Student: The target is a YdhG-like domain-containing protein from Micrococcales: MGTAVITYLSTIDGADRAALERVYKIAREIVPEAQEGTSYGMAALIYRGKGLIATVRAKKFLALYPYSGAVVAANLNVLANFETTTGSIHYSAEHQLPDIALQSIVTARRAEIDAKTR

The starting nanobody is: EVQLVESGGGVVQPGGSLRLSCAASGFTFDEYPMYWYRQAAGIERELIASIGIGGFTDYVDSVKGRFTISRDNSENTMYLQMNSLRAEDTGLYYCAKANEELGFDEDNLRDHVYWGQGTLVTVSS

Computed backbone of the complex, before any changes:
């Protein structure tokens, strides 16, 4: 049982914290067995030993990291109104990802982890 | 501009120790995770250790218990203490900084970081 995500979020206040918390809440609804931990030096949800997702506050945006360029690429249609890179999706407290986009991304990453873990 | 300058590499005998340093500039050092990668001849660079903002550390199994990553945020410097060195530890060691805009791709981690120039470690009798 880890506390890395709760600990990280305790350093963030206001609307940004609420937006980040919302992403983790939705991810846990889809993958209730995911555990808090670290991946690549940051707080993340861990599923079957791999980073499921992380979301963090950056200097100019909030970032969602599904740890997979393939997951971002497969979801570009539901991300049309958001800035994306190969490994990230950028959002803000004022312009958050809709539930359906978050659900699609987390579901795709879970499936990817399941396929790679025999 | 992000700059990472590694130092402390050299030639040591098996069982010896080295301490690598990475001097960082061009960004707010204490706000980012930092990494050590190494590259042996004929092999792609591999992540071997990471240190997070809150001091969380991770290591690959082959170095766990022998290598210690640390950071001094007041000096903008990251370190790798390498003990009980083995011939297979020979290679170029690179300091790396996360690129928060590009995020992460587990199949292509090397493209999502800023790199230093590398410092050579040779473990030879």
């Amino acid at each position: 049982m880890g506390t890395a995500v709760i600990t990280y979020l305790s350093t963030i206040d206001g609307a940004d914290r609420a937006a980040l918390e919302r992403v983790y809440k939705i991810a846990r609804e889809i993958v209730p067995e995911a555990q808090e931990g670290t991946s690549y030096g940051m707080a993340a949800l861990i599923y079957r030993g791999k980073g499921l997702i992380a979301t963090v506050r950056a200097k100019k945006f909030l970032a969602l990291y599904p740890y997979s360029g393939a997951v971002v690429a497969a979801n570009l249609n539901v991300l049309a109104n958001f800035e994306t890179t190969t490994g990230s999706i950028h959002y803000s407290a004022e312009h958050q990802l809709p539930d359906i986009a978050l659900q699609s991304i987390v579901t795709a990453r879970r499936a990817e982890i399941d396929a790679k873990t025999r | 501009e992000v700059q990472l300058v590694e130092s402390g590499g050299g030639v040591v005998q098996p069982g010896g120790s080295l301490r690598l340093s990475c001097a960082a500039s061009g960004f707010t050092f204490d706000e980012y995770p930092m990494y050590w990668y190494r590259q042996a001849a004929g092999i792609e660079r591999e992540l071997i250790a990471s240190i997070g903002i809150g001091g969380f550390t991770d290591y690959v199994d082959s170095v766990k218990g022998r290598f210690t990553i640390s950071r001094d945020n007041s000096e903008n410097t990251m370190y790798l203490q390498m003990n009980s060195l083995r011939a297979e530890d020979t290679g170029l060691y690179y300091c790396a900084k996360a690129n928060e805009e590009l995020g992460f791709d587990e199949d292509n981690l090397r493209d999502h970081v800023y790199w230093g120039q590398g410092t050579l470690v040779t473990v030879s009798s």

Tutor: All structures and effects of sequence changes here come from computational prediction, not measurement.

Student: Numbering each chain sequentially, what happens with leucine in place of the binder's Pro33, phenylalanine in place of Tyr35 and leucine in place of Phe104?

Tutor: Originally, Pro33 in CDR1 rests on target Gly41, and Tyr35 lies against target Tyr40, hydrogen-bonding to its backbone. In CDR3, Phe104 contacts target Tyr40, Met42, Tyr65 and Tyr67, with backbone bonds to Ser68 and Gly87. The modelled interaction gets much stronger, and all three edits carry forward. Leu33 now meets target Met42, Phe35 stays against Tyr40, and Leu104 touches all three tyrosines. Binder Gly52 also gains a backbone bond to target Gly41. The nonpolar side chains may fit this patch better, but this variant alone cannot divide the credit.

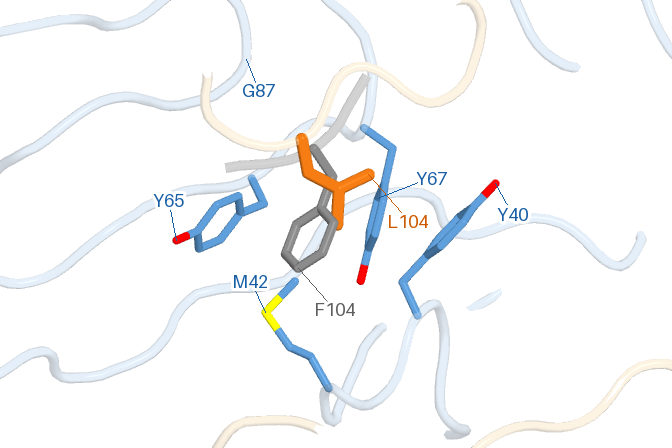
Leucine in place of Phe104, with the old side chain gray, the new one orange, and target Tyr40, Met42, Tyr65, Tyr67 and Gly87 blue. In every panel, a dashed line is a polar contact in that particular model; the description keeps to bonds found in a majority of the models.

Student: What about proline in place of Glu101?

Tutor: This CDR3 glutamate only grazes target Thr85 and Thr86. The edit is expected to hurt and is dropped. Proline brushes target Tyr65, while binder Leu102 loses its backbone bond to target Gly87 and binder Phe35 leaves target Tyr40. Proline's rigid backbone probably reshapes the loop.

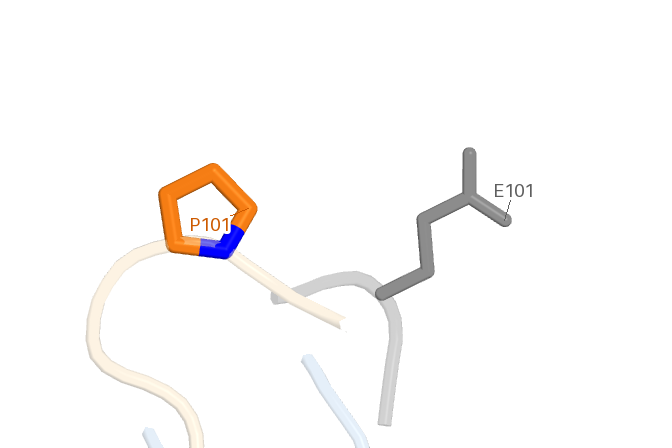
Proline in place of Glu101, with the old binder laid onto the new pose.

Student: And phenylalanine in place of Leu104, by itself?

Tutor: Leu104 sits among target Tyr40, Tyr65 and Tyr67. Predicted binding is reduced, so leucine stays. The ring misses Tyr65, and binder Leu102 and Asp105 lose their hydrogen bonds to target Gly87 and Gly69. The bulkier side chain may keep the loop from settling as well.

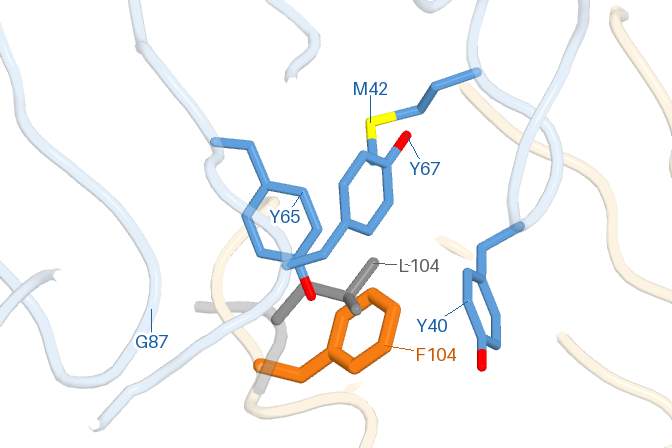
Phenylalanine in place of Leu104, beside target Tyr40, Met42, Tyr65 and Tyr67.

Student: What does leucine in place of Phe29 do?

Tutor: Phe29, in CDR1, has no consistent contact with the target. The edit is predicted to be helpful and joins the best design so far. Leucine has no such contact either, so the interface contacts do not explain the gain.

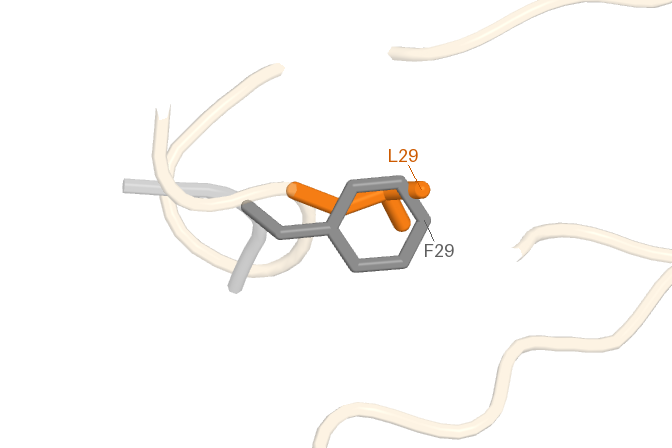
Leucine in place of Phe29, with no target residue near enough to draw.

Student: Suppose we have histidine in place of Ser50, leucine in place of Ile53 and serine in place of Asp107.

Tutor: In CDR2, Ser50 touches target Tyr40 and Ile53 touches target Val56. Asp107 in CDR3 forms a salt bridge with target Lys116, though it also lies near the like-charged Glu112. Together the edits are predicted to impair binding severely, and none is kept. No reliable bound arrangement emerges, so the new contacts are unknown. Crowding by histidine or loss of the salt bridge could contribute, but no edit can be singled out.

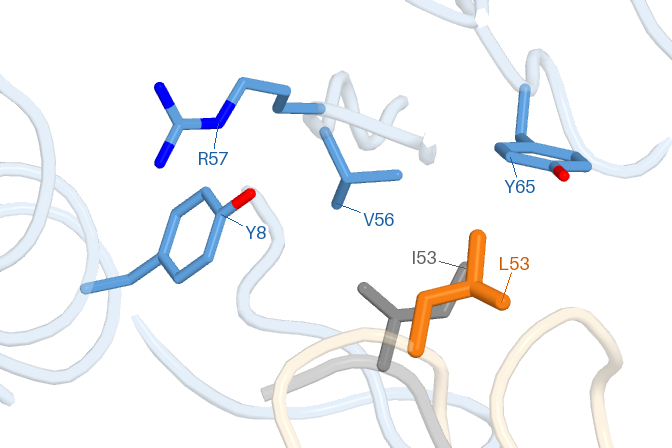
Leucine in place of Ile53, with target Tyr8, Val56, Arg57 and Tyr65.

Student: How does methionine in place of Glu106 fare?

Tutor: Glu106, in CDR3, lies against target Tyr40 and Tyr67, hydrogen-bonds to the first, pairs backbones with the second and forms a salt bridge with target Arg109. The modelled interaction gets much weaker, so glutamate remains. Methionine still touches both tyrosines but makes none of those polar links, and binder Leu102 and Leu104 lose their backbone bonds to target Gly87. Nonpolar contact apparently cannot replace the carboxylate.

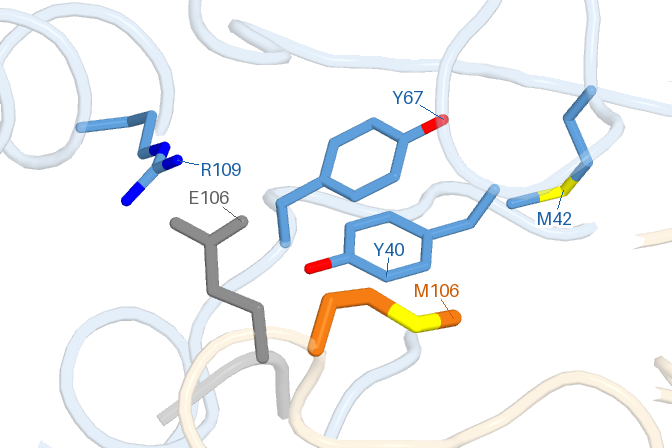
Methionine in place of Glu106, near target Tyr40, Met42, Tyr67 and Arg109.

Student: What of alanine in place of Leu102, phenylalanine in place of Leu104 and leucine in place of Val113?

Tutor: Leu102 rests on target Thr86, Leu104 meets the three target tyrosines, and both bond through their backbones to target Gly87. Val113, also in CDR3, makes no lasting contact. This variant is predicted to be harmful and is set aside. Ala102 pairs backbones with Thr86, Phe104 keeps the tyrosine contacts, and Leu113 stays off the interface, but both Gly87 bonds disappear. Phenylalanine is unfavorable alone, so the other edits need not be to blame.

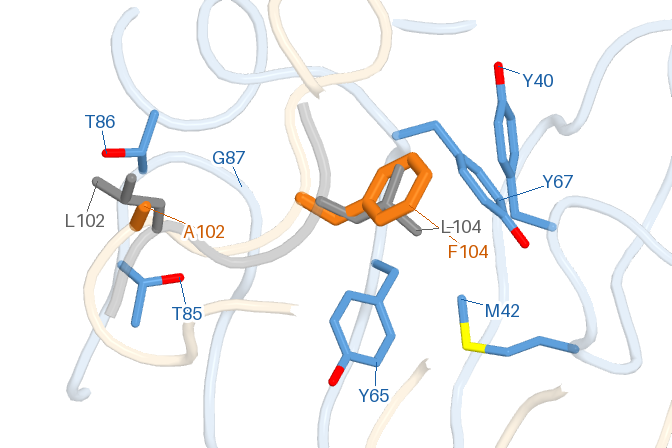
Phenylalanine in place of Leu104 and alanine in place of Leu102, with target Tyr40, Tyr65, Tyr67, Thr86 and Gly87.

Student: What happens with glutamine in place of Ile51?

Tutor: Ile51 in CDR2 just skims target Gly41. Predicted binding is essentially unchanged, and the best design so far keeps isoleucine. Glutamine only brushes target Tyr40 and Gly41, suggesting that neither side chain contributes much there.

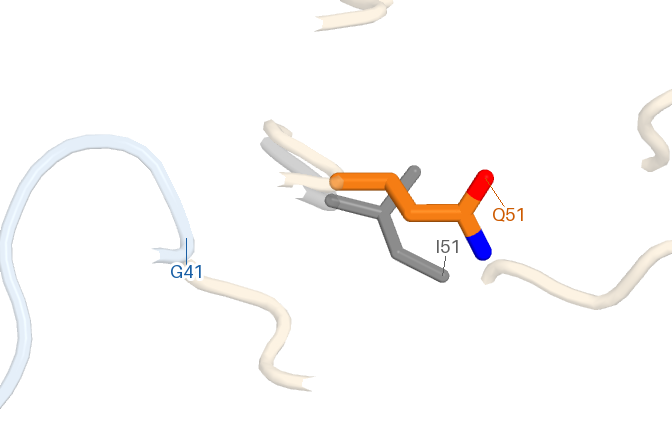
Glutamine in place of Ile51, beside target Gly41.

Student: And phenylalanine in place of Leu104 alone, now that the binder has Leu29?

Tutor: Leu104 has its three tyrosine contacts and its backbone bond to target Gly87. The edit is again expected to hurt and is not kept. Phenylalanine touches target Tyr40 and Tyr67 but loses Tyr65 and Gly87, and binder Leu102 also loses its Gly87 bond. This supports the idea that the ring disturbs the loop's fit.

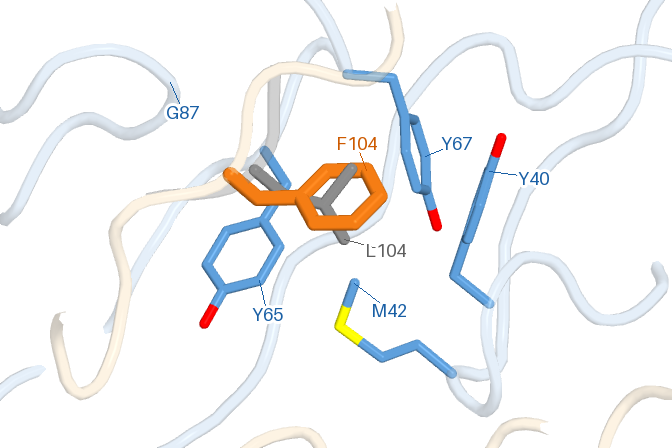
Phenylalanine in place of Leu104, with target Tyr40, Tyr65, Tyr67 and Gly87.

Student: What about phenylalanine in place of Glu106?

Tutor: That glutamate links target Tyr40, Tyr67 and Arg109. Predicted binding is greatly reduced, and the edit is discarded. Phenylalanine contacts both tyrosines and bonds to Tyr40 through its backbone, but the salt bridge is gone, and binder Leu104 loses contact with those two rings. As with methionine, the missing charge is a likely cause.

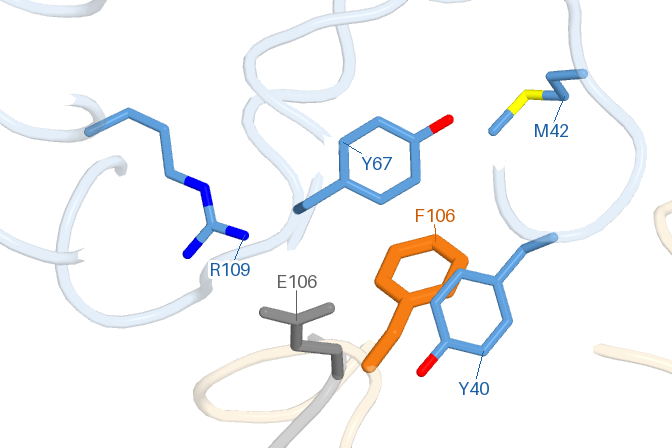
Phenylalanine in place of Glu106, near target Tyr40, Met42, Tyr67 and Arg109.

Student: How about asparagine in place of His112?

Tutor: His112, late in CDR3, makes only glancing contact with target Thr86. The edit is predicted to be harmless but offers no clear gain, so histidine stays. Asparagine finds no regular partner, and binder Glu31 loses contact with target Lys59. Neither lost contact seems essential here.

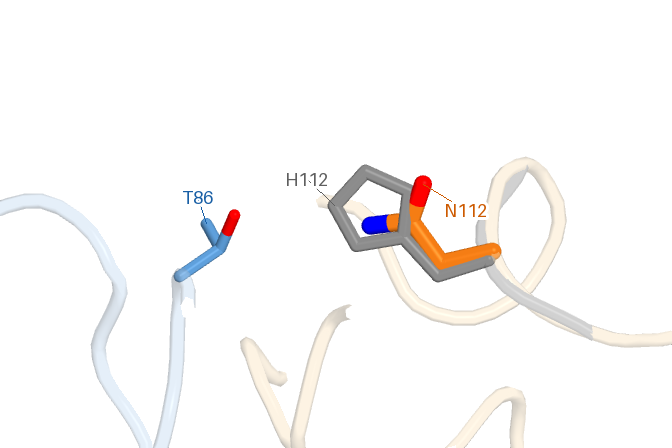
Asparagine in place of His112, beside target Thr86.

Student: What follows from leucine in place of Asp58?

Tutor: Asp58 in CDR2 nestles against target Thr38 and Ser39, hydrogen-bonding to Thr38 and to the backbone of Ser39, Tyr40 and Gly41. The edit is predicted to be very harmful, so aspartate is retained. Leucine touches target Thr38 and Met42, but its side chain cannot accept hydrogen bonds. Losing that network probably outweighs a new bond from binder Ser50 to target Gly41.

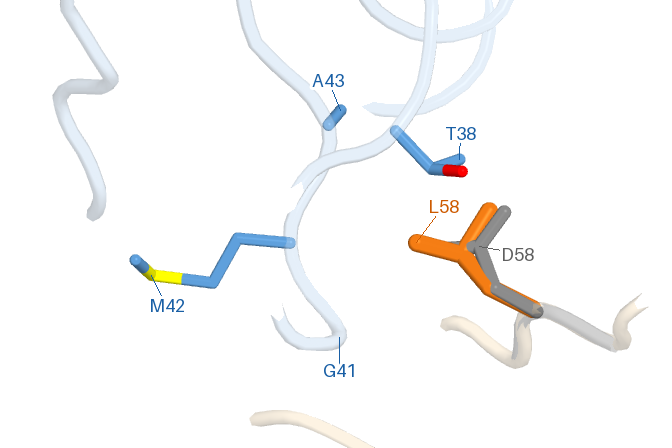
Leucine in place of Asp58, near target Thr38, Gly41, Met42 and Ala43, with the old binder laid onto the new pose.

Student: And leucine in place of Ala98?

Tutor: Ala98, at the base of CDR3, has no stable contact with the target. The edit is predicted to improve binding and carries forward. Leucine itself scarcely reaches target Tyr65, but binder Ile53 now meets target Tyr8, while binder His112 settles against target Thr86 and binder Leu102 gains a backbone bond to it. The benefit may be indirect, with the larger side chain supporting the loops.

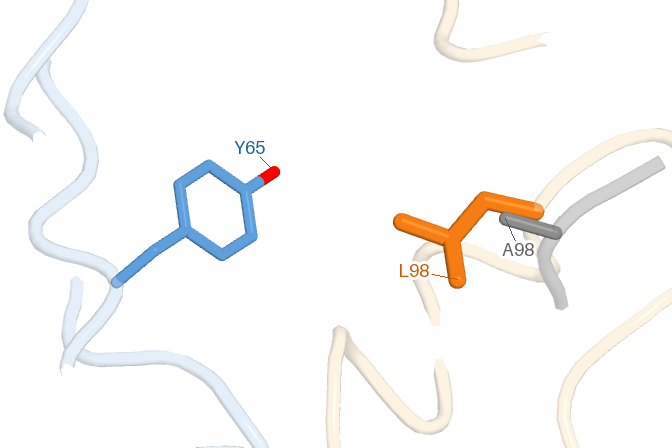
Leucine in place of Ala98, beside target Tyr65.

Student: What does tyrosine in place of Leu104 do?

Tutor: Leu104 still contacts target Tyr40, Tyr65, Tyr67 and Gly87. The modelled interaction gets far weaker, so leucine stays. Tyrosine touches all three rings but loses the Gly87 backbone bond. Binder Glu106 also lets go of target Tyr40, though it gains a salt bridge with Lys116. Again an aromatic side chain seems to fit poorly, and its hydroxyl may be an added burden.

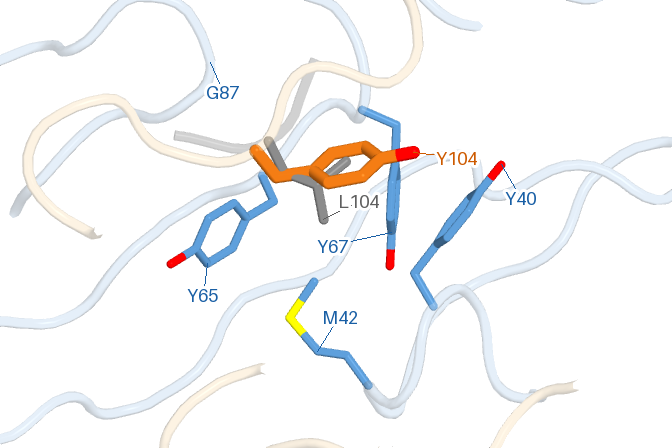
Tyrosine in place of Leu104, among target Tyr40, Tyr65, Tyr67 and Gly87.

Student: Consider tyrosine in place of Glu101, phenylalanine in place of Glu106 and asparagine in place of His112.

Tutor: Glu101 grazes target Thr85, Glu106 holds target Tyr40, Tyr67 and Arg109, and His112 rests on target Thr86. The combination is expected to hurt badly and is dropped. Tyr101 and Asn112 have no dependable contacts, and Phe106 keeps only Tyr40. Losing Glu106 is the likeliest cause, since that edit alone carries a large penalty.

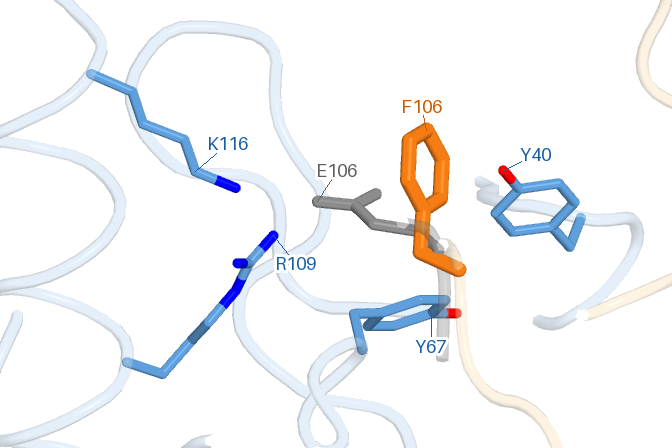
Phenylalanine in place of Glu106, with target Tyr40, Tyr67, Arg109 and Lys116.

Student: What about phenylalanine in place of Leu33, tyrosine in place of Phe35 and valine in place of Leu104?

Tutor: Leu33 touches target Met42, Phe35 touches target Tyr40, and Leu104 meets the tyrosine cluster and Gly87. Predicted binding is reduced, and none of the edits is kept. The new residues preserve those contacts, with Phe33 adding target Gly41 and Tyr65, and Val104 adding Met42. However, binder Leu102 and Glu106 lose hydrogen bonds to target Thr86 and Tyr40. Extra contact may not repay those losses, though the edits' separate effects are unknown.

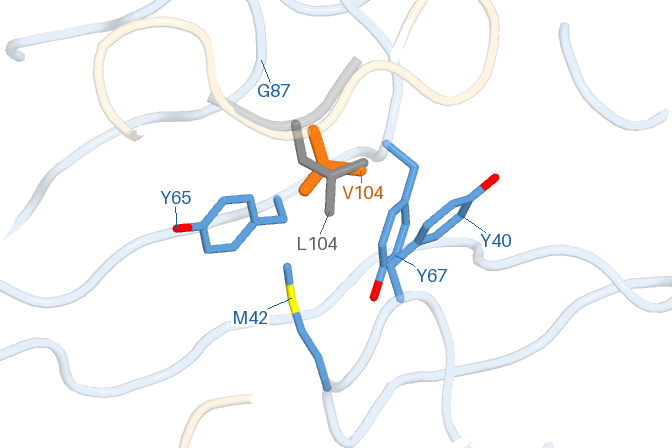
Valine in place of Leu104, beside target Tyr40, Met42, Tyr65 and Tyr67.

Student: Which design ranks best overall?

Tutor: The one carrying Leu29, Leu33, Phe35, Leu98 and Leu104, which has a confidently modelled interface and far better predicted binding than the start: EVQLVESGGGVVQPGGSLRLSCAASGFTLDEYLMFWYRQAAGIERELIASIGIGGFTDYVDSVKGRFTISRDNSENTMYLQMNSLRAEDTGLYYCAKLNEELGLDEDNLRDHVYWGQGTLVTVSS

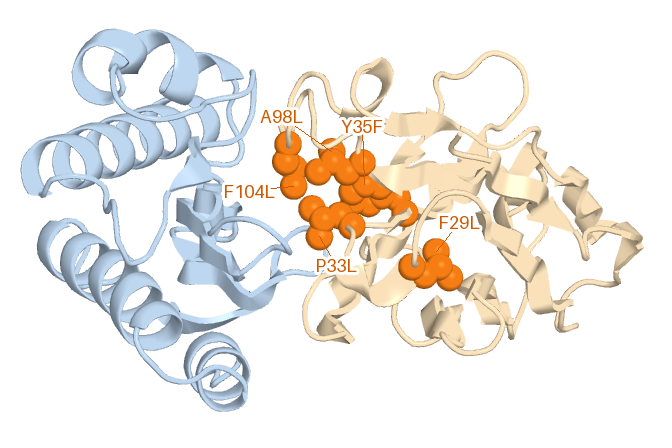
The final complex, with the target pale blue, the binder pale orange and side chains that differ from the start as orange spheres.

Student: So what does this target want from a binder?

Tutor: The predictions favor two acidic anchors: binder Asp58, hydrogen-bonding along target Thr38 to Gly41, and binder Glu106, joining target Tyr40, Tyr67 and Arg109. They also favor leucine at binder position 104, against target Tyr40, Tyr65 and Tyr67, with the CDR3 backbone bonded to Gly87.

Leucines at binder positions 29 and 98 are expected to help, perhaps indirectly. Binder Leu33 and Phe35 cover target Met42 and Tyr40, and binder Ile53 and Phe56 add nonpolar contact around target Tyr8, though no variant isolates their contributions. Binder positions 51 and 112 each tolerate the polar replacement tried alone.

The predictions argue against hydrophobic replacements for either acidic anchor, aromatic rings at 104 and proline at 101.